Biochemist: The target is a bacterial DUF488 family protein: MMGRMVALARVYDEVTDAGALRVLVDRLWPRGVRRDDPRVGQWLPEVAPSNELRRWYGHRAEEYDEFARRYAQELADGDARIAFHRLAALAHAEPVTLVTATREVDLSHLTVLAGLLDARDDA

The starting binder is a nanobody, numbered sequentially along its chain: EVQLVESGGGLVQPGRSLTLSCAASGSSIRFLKLGWYRQAPGKQRELVAAIYFSGTEYADSVKGRFTISRDNAKNSIYLQMNSLRPEDTALYYCARLSYTEGGRDYWGQGTQVTVSS

Predicted complex (target, then binder):
């Protein structure tokens, strides 16, 4: 298998990643999205940031670095760790797109997940 | 918000090398998608190289001559340009790119590279 950089997508955007396994990594199911919507593949809510961390962060750009640090700590322990390892196994086996309902993908937990997945493969 | 400052441009003779630097501030570059673009007079701005995580991408015209790199500790990216040609003459921009279509890109002010005898 060649490089395993995951793709990032917003669930409400047009699907352009034909053939990839889509994984919804939000804690809550997206509003207005049916259970069988093809824009959502697998749902892995346990890998999402805790509600406490999400509320604290608020997608404020100036807090992104601290958010990323705290989120990485959450992913190192408990159910989040188990979910992250499942996500890593999926991404190792096939092309994956991480999916979120968050409007600002670039400030979301998706970028942190992508970076942590990349580091496991190449570090 | 991330702020990007390019440096290292100048006038160089054909066949020589030059290193461009882009220092970022306001945010860590660790998880950002960053790149170098260039625009010659009368031409469209074009991608030269991009880096995100461990992945890199190069325009065909610069493969084997240019290398993009990242130093997270210095919060900077670099473009090593070897075997420079007159057609590499352009204004070079450091950019932070959105991971999604329709997202906002952020651009530096640019640094001029002129390759001439």
């Amino acid at each position: 298998m060649m490089g395993r950089m995951v793709a990032l997508a917003r669930v409400y955007d047009e699907v352009t990643d034909a053939g990839a396994l889509r994984v919804l990594v939000d804690r809550l199911w997206p509003r207005g999205v049916r259970r069988d919507d093809p824009r959502v593949g697998q749902w892995l809510p346990e890998v999402a940031p805790s509600n406490e961390l999400r509320r604290w962060y608020g997608h404020r750009a100036e807090e992104y670095d601290e958010f990323a640090r705290r989120y990485a700590q959450e992913l190192a322990d408990g159910d989040a760790r188990i979910a992250f390892h499942r996500l890593a196994a999926l991404a190792h086996a096939e092309p994956v797109t991480l999916v979120t309902a968050t409007r600002e993908v670039d400030l979301s937990h998706l970028t942190v997940l992508a970076g942590l997945l990349d580091a496991r493969d190449d570090a | 918000e991330v702020q990007l400052v390019e440096s290292g441009g100048g006038l160089v003779q054909p066949g020589r090398s030059l290193t461009l630097s882009c220092a970022a501030s306001g945010s860590s570059i660790r998880f950002l998608k960053l790149g170098w673009y260039r625009q010659a007079p009368g031409k469209q701005r074009e991608l030269v190289a991009a880096i995100y995580f461990s992945g890199t991408e190069y325009a065909d015209s610069v493969k084997g001559r240019f290398t993009i790199s990242r130093d997270n500790a210095k919060n900077s990216i670099y473009l090593q340009m070897n075997s420079l040609r007159p057609e590499d003459t352009a204004l070079y921009y450091c950019a932070r790119l959105s991971y999604t279509e329709g997202g906002r890109d952020y651009w530096g002010q640019g640094t001029q590279v002129t390759v001439s005898s």

Where does it sit?

Structural biologist: Against the target's helices around Y64 to A68 and V105 to D118, and its N-terminal stretch around M5 and L8. All structures and binding effects here are computed, not measured.

Biochemist: Binder S54, in CDR2, hydrogen-bonds to target D118 and D122. After S54H, how well does it bind?

Structural biologist: Far less well, the prediction says. No reliable pose emerges; a bulky ring probably cannot reproduce serine's close hydrogen bonds.

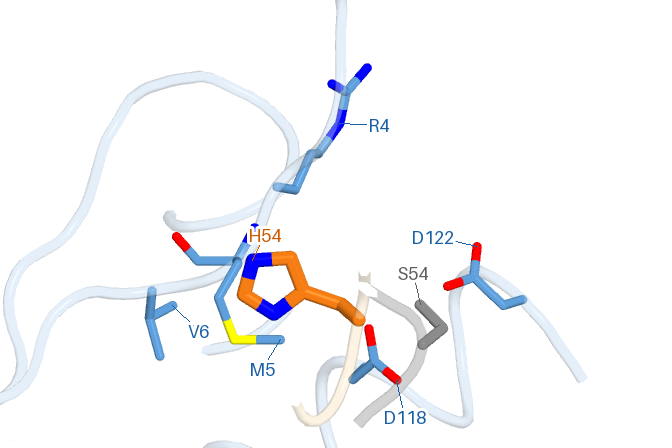
S54H laid onto the earlier pose near target D118 and D122, with the old side chain gray, the new one orange and target residues blue. Dashes in these pictures mark polar contacts in a single prediction; some don't hold up in repeat predictions, and the text doesn't count them.

Biochemist: Neighboring binder F53 rests against target M5, A114, G115 and D118. Is F53G going to bind worse?

Structural biologist: Yes, it is predicted to be worse. Its placement is uncertain, but losing the ring presumably uncovers that patch.

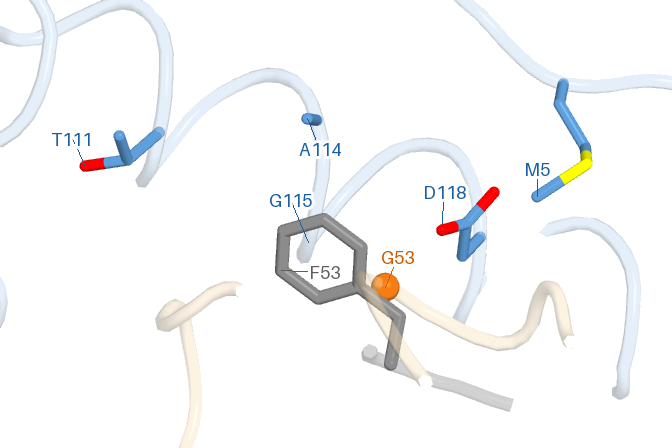
F53G beside target M5, A114, G115 and D118.

Biochemist: Binder R30, in CDR1, grazes target L116, and binder Y52 leans on target M5. Does R30M with Y52W improve or worsen binding?

Structural biologist: It greatly worsens predicted binding. With no dependable pose, I cannot separate the lost charge from the larger ring.

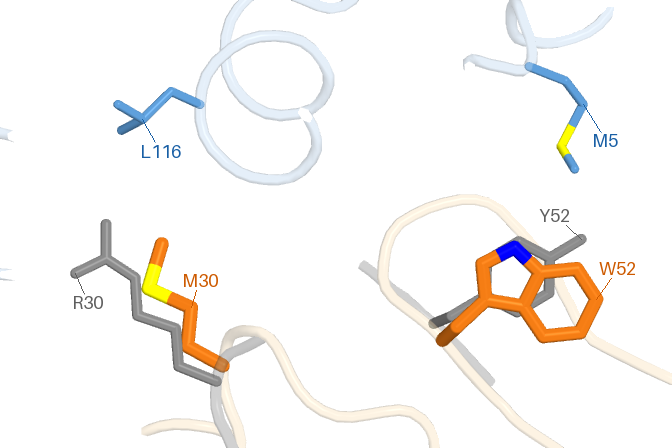
Y52W and R30M with target M5 and L116.

Biochemist: Binder S98, in CDR3, hydrogen-bonds to target D106. What would you anticipate from S98K plus Y52F, beside target M5?

Structural biologist: A steep predicted decline, with no settled pose. Lysine may be too long despite its complementary charge, though tyrosine's lost hydroxyl could also matter.

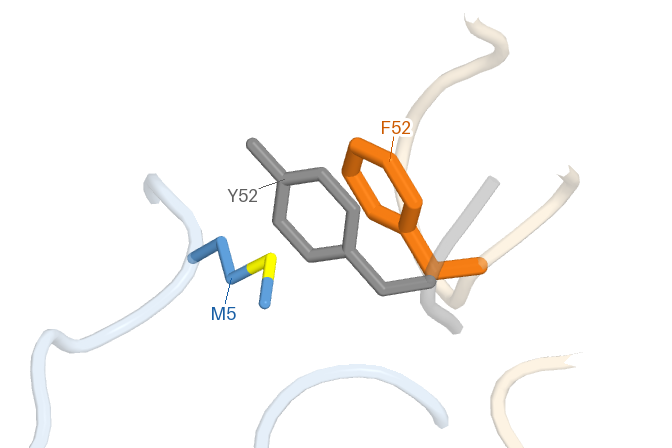
Y52F beside target M5.

Biochemist: Binder F31, in CDR1, nestles among target Y64, A68, T111, V112 and G115. Would F31Y with S98D, at the target D106 contact, bind weaker or stronger?

Structural biologist: Much weaker, by prediction. The geometry is unresolved, but a hydroxyl in a largely nonpolar pocket or an acid facing another acid could be costly.

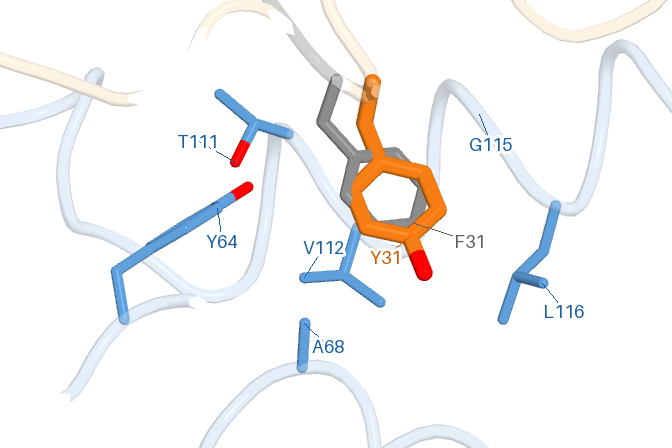
F31Y among target Y64, A68, T111 and V112.

Biochemist: Binder Y99 lies against target L8 and T111, its backbone hydrogen-bonding to D106; binder L34 has no steady contact. After L34M and Y99F, how is binding?

Structural biologist: Predicted to be poorer, without a trustworthy pose. The hydroxyl may matter, or methionine may disturb the nanobody's own packing.

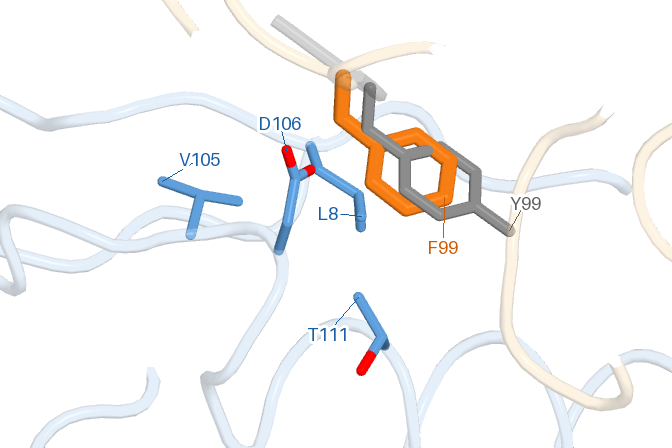
Y99F with target L8, D106 and T111.

Biochemist: Binder R96, in CDR3, sits against target D106. Is R96N going to bind worse?

Structural biologist: Yes, far worse in the prediction, and it cannot be placed reliably. Asparagine probably lacks the reach and positive charge that suit this aspartate.

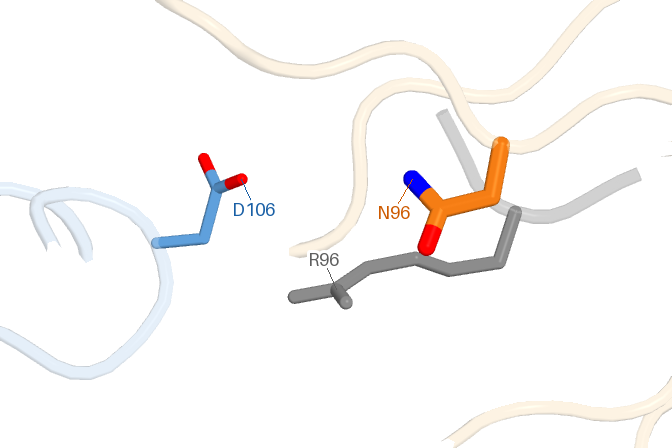
R96N beside target D106.

Biochemist: The baseline is still the starting design, where L32 in CDR1 and G102 in CDR3 make no steady contact. Does L32H with G102K improve or worsen binding?

Structural biologist: It improves predicted binding, so both enter the baseline. H32 meets target Y64, and K102 just brushes target D13. Ring packing or charge attraction could help; this trial does not separate them.

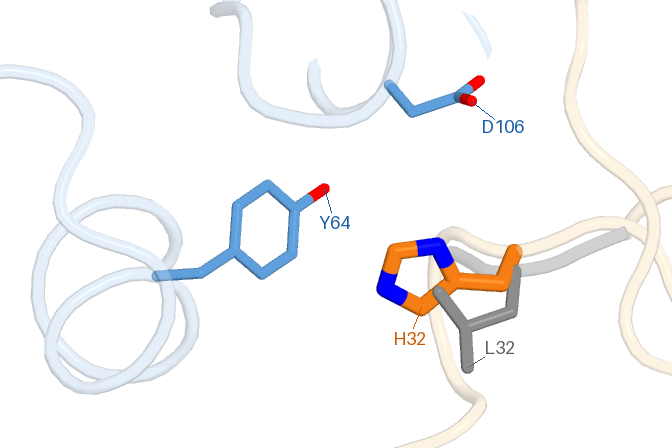
L32H with target Y64 and D106.

Biochemist: Binder F31 and F53 cover the target's surface around V112 and A114. What would you anticipate from F31P with F53L?

Structural biologist: A large computed decline, with no convincing pose. Two aromatic rings disappear, and proline may also distort CDR1.

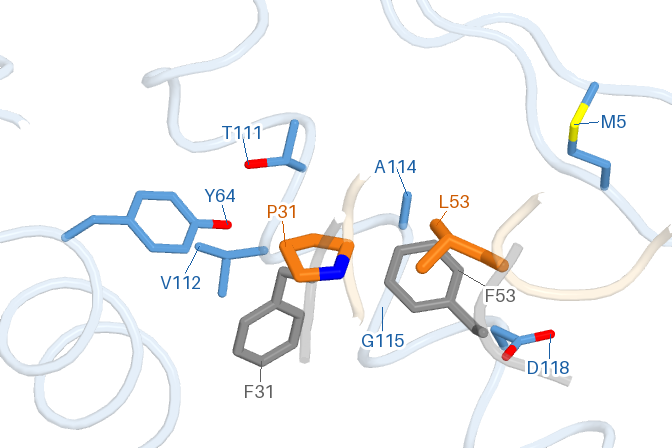
F31P and F53L with target M5, Y64, V112 and A114.

Biochemist: Binder Y52 still leans on target M5. Would Y52Q bind weaker than the baseline, or stronger?

Structural biologist: Stronger, by prediction, and it is kept. Q52 retains the contact with target M5, so the contacts don't explain the gain. A slimmer, flexible side chain may fit more easily.

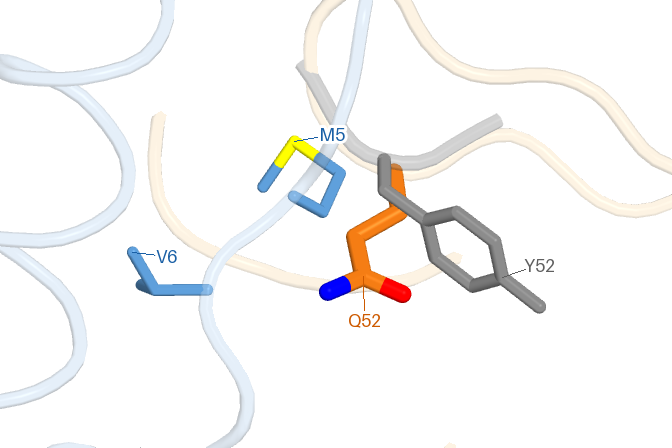
Y52Q beside target M5 and V6.

Biochemist: Binder S27 skims target D65, while binder F31 fills its pocket by target A68 and V112. After S27D and F31I, how is binding?

Structural biologist: Expected to be far poorer, with no clear placement. Aspartate may repel target D65, or branched isoleucine may fit badly where a flat ring sits.

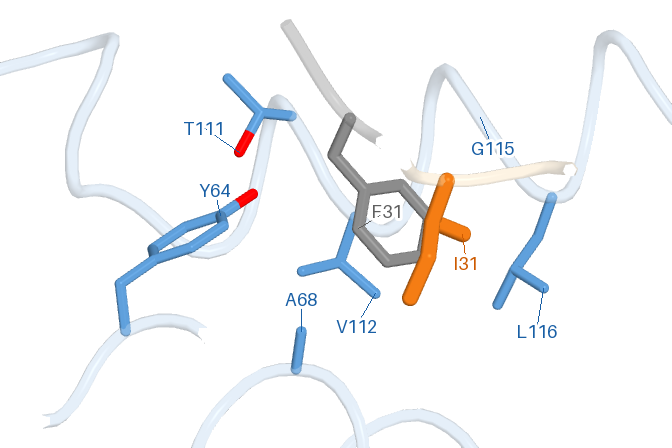
F31I among target Y64, A68 and V112.

Biochemist: Binder F53 still covers target M5, A114, G115 and D118; binder D105, in CDR3, has no steady contact. Is F53G with D105N going to bind worse?

Structural biologist: No, it is predicted to bind better, and both changes stay. G53 only grazes target G115 and D118, and N105 makes no steady contact. However, binder Q52 gains hydrogen bonds to target D118 and the V6 backbone. Binder F31 trades target Y64 and T111 for L116, and binder S54 loses its backbone bond to the target D118 side chain.

Since F53G alone hurt in the starting design, context seems to matter. Removing the ring may let Q52 settle closer, though D105N could contribute.

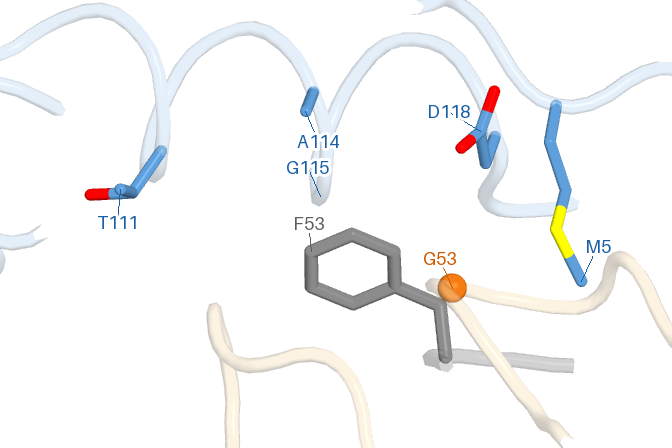
F53G with target M5, A114, G115 and D118.

Biochemist: Binder G53 now skims target G115 and D118, and binder S98 still bonds to target D106. Does G53K with S98T improve or worsen binding?

Structural biologist: It sharply worsens modelled binding, leaving no reliable pose. Lysine may crowd CDR2, or threonine's methyl may disrupt the hydrogen bond.

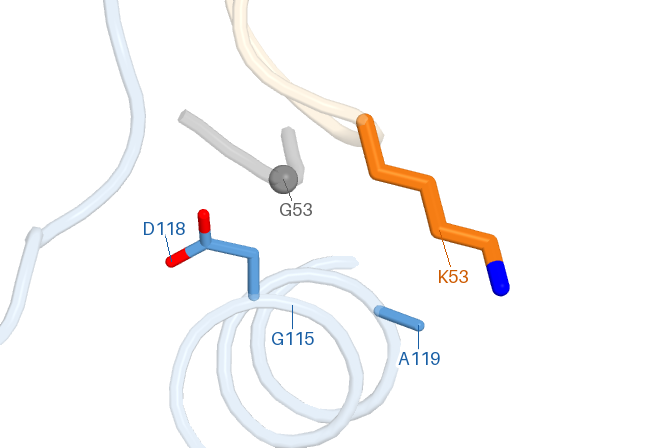
G53K near target G115, D118 and A119.

Biochemist: Binder S28 bonds through its backbone to target D65, and binder F31 touches target A68, V112 and L116. What would you anticipate from S28Y with F31R?

Structural biologist: A large predicted decline, with the pose uncertain. Burying arginine among nonpolar residues is a plausible cost, as is tyrosine's bulk.

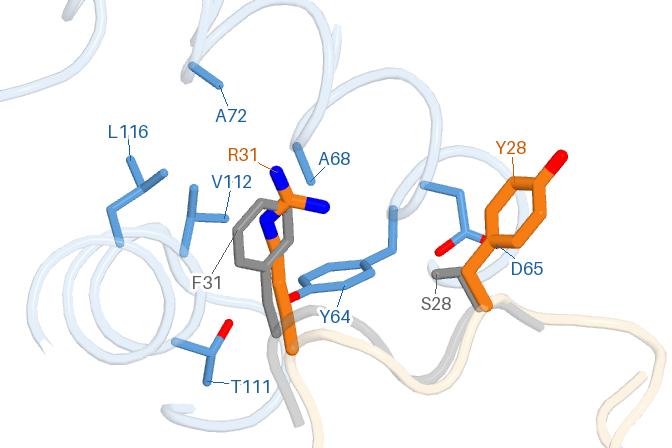
F31R and S28Y with target D65, A68, V112 and L116.

Biochemist: Binder Y99 contacts target L8, T111, A114 and D106. Would Y99A with G53R, beside target G115 and D118, bind weaker or stronger?

Structural biologist: Much weaker, by prediction, and the pose shifts. A99 keeps target L8 and the backbone bond to D106 but loses T111 and A114. R53 bonds to the target G115 backbone and lies along G115, D118 and A119. Binder S54 gains target M5 but loses a bond to the D118 backbone, and binder Q52 loses both hydrogen bonds. The new contacts apparently cannot repay those losses.

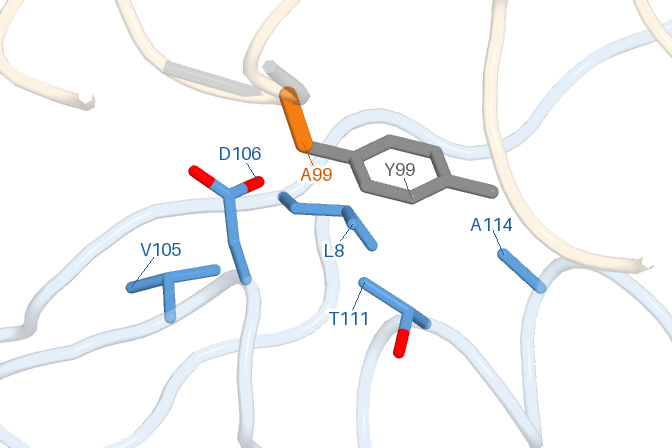
Y99A with target L8, D106, T111 and A114.

Biochemist: Binder L97, in CDR3, has no steady target contact. After L97I, how well does it bind?

Structural biologist: About as well, the prediction says, so the baseline stands. Isoleucine makes no steady contact either, which probably explains it.

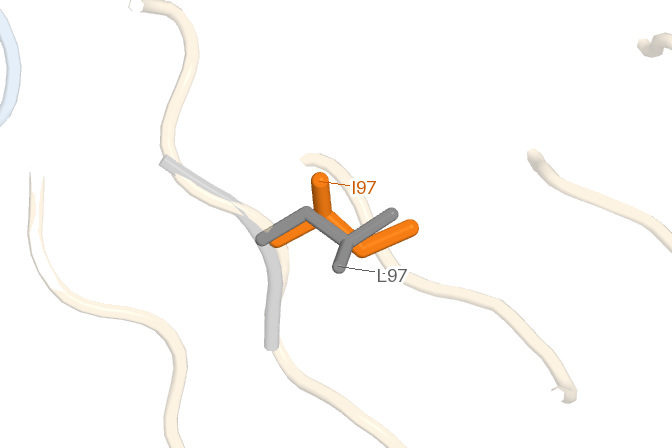
L97I, with no target residue close enough to draw.

Biochemist: Binder G55, in CDR2, lightly touches target G3, M5 and D118. Is G55L going to bind worse?

Structural biologist: No, predicted binding is about equal, and the change is not kept. Leucine rests against target G3, R4, M5 and D118, so the added contact brings no evident benefit.

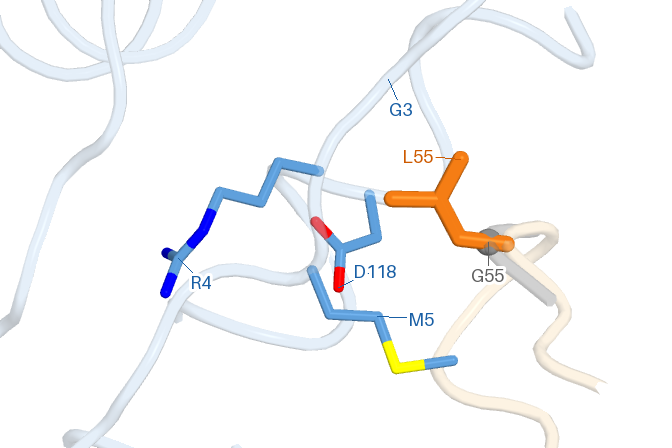
G55L beside target G3, R4, M5 and D118.

Biochemist: Which design comes out best overall?

Structural biologist: The one carrying L32H, Y52Q, F53G, G102K and D105N: EVQLVESGGGLVQPGRSLTLSCAASGSSIRFHKLGWYRQAPGKQRELVAAIQGSGTEYADSVKGRFTISRDNAKNSIYLQMNSLRPEDTALYYCARLSYTEKGRNYWGQGTQVTVSS

It is predicted to bind far better than the start, with moderate confidence in its interface.

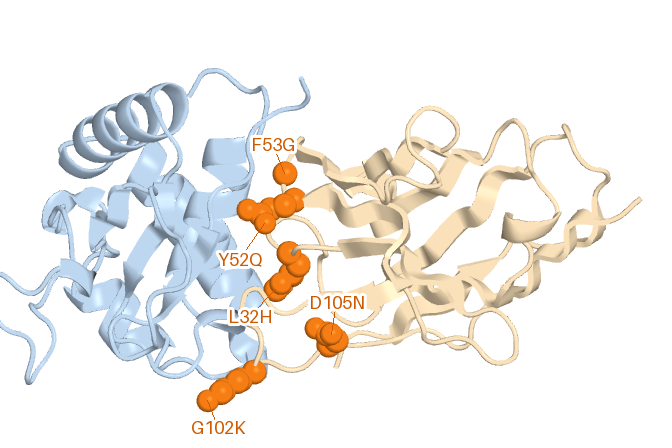
The final complex, with the target pale blue, the binder pale orange and the changed side chains as orange spheres.

Biochemist: So what does this target want from a binder?

Structural biologist: In CDR1, the predictions favor phenylalanine at 31 against target A68, V112 and L116, with H32 on target Y64 and the S28 backbone bonded to target D65. In CDR2, they favor slim polar residues: Q52 reaching target M5, V6 and D118, and S54 bonding to the target D118 backbone, with glycine between them in this setting. In CDR3, they favor R96 and a small hydrogen-bonding S98 near target D106, aromatic Y99 across target L8, T111 and A114, and T100 against target V105.

They disfavor histidine at binder position 54 and asparagine at 96. Every replacement of binder F31, S98 or Y99 also fares worse, as do long cations at 53, although each comes paired with another change, so the individual blame is uncertain.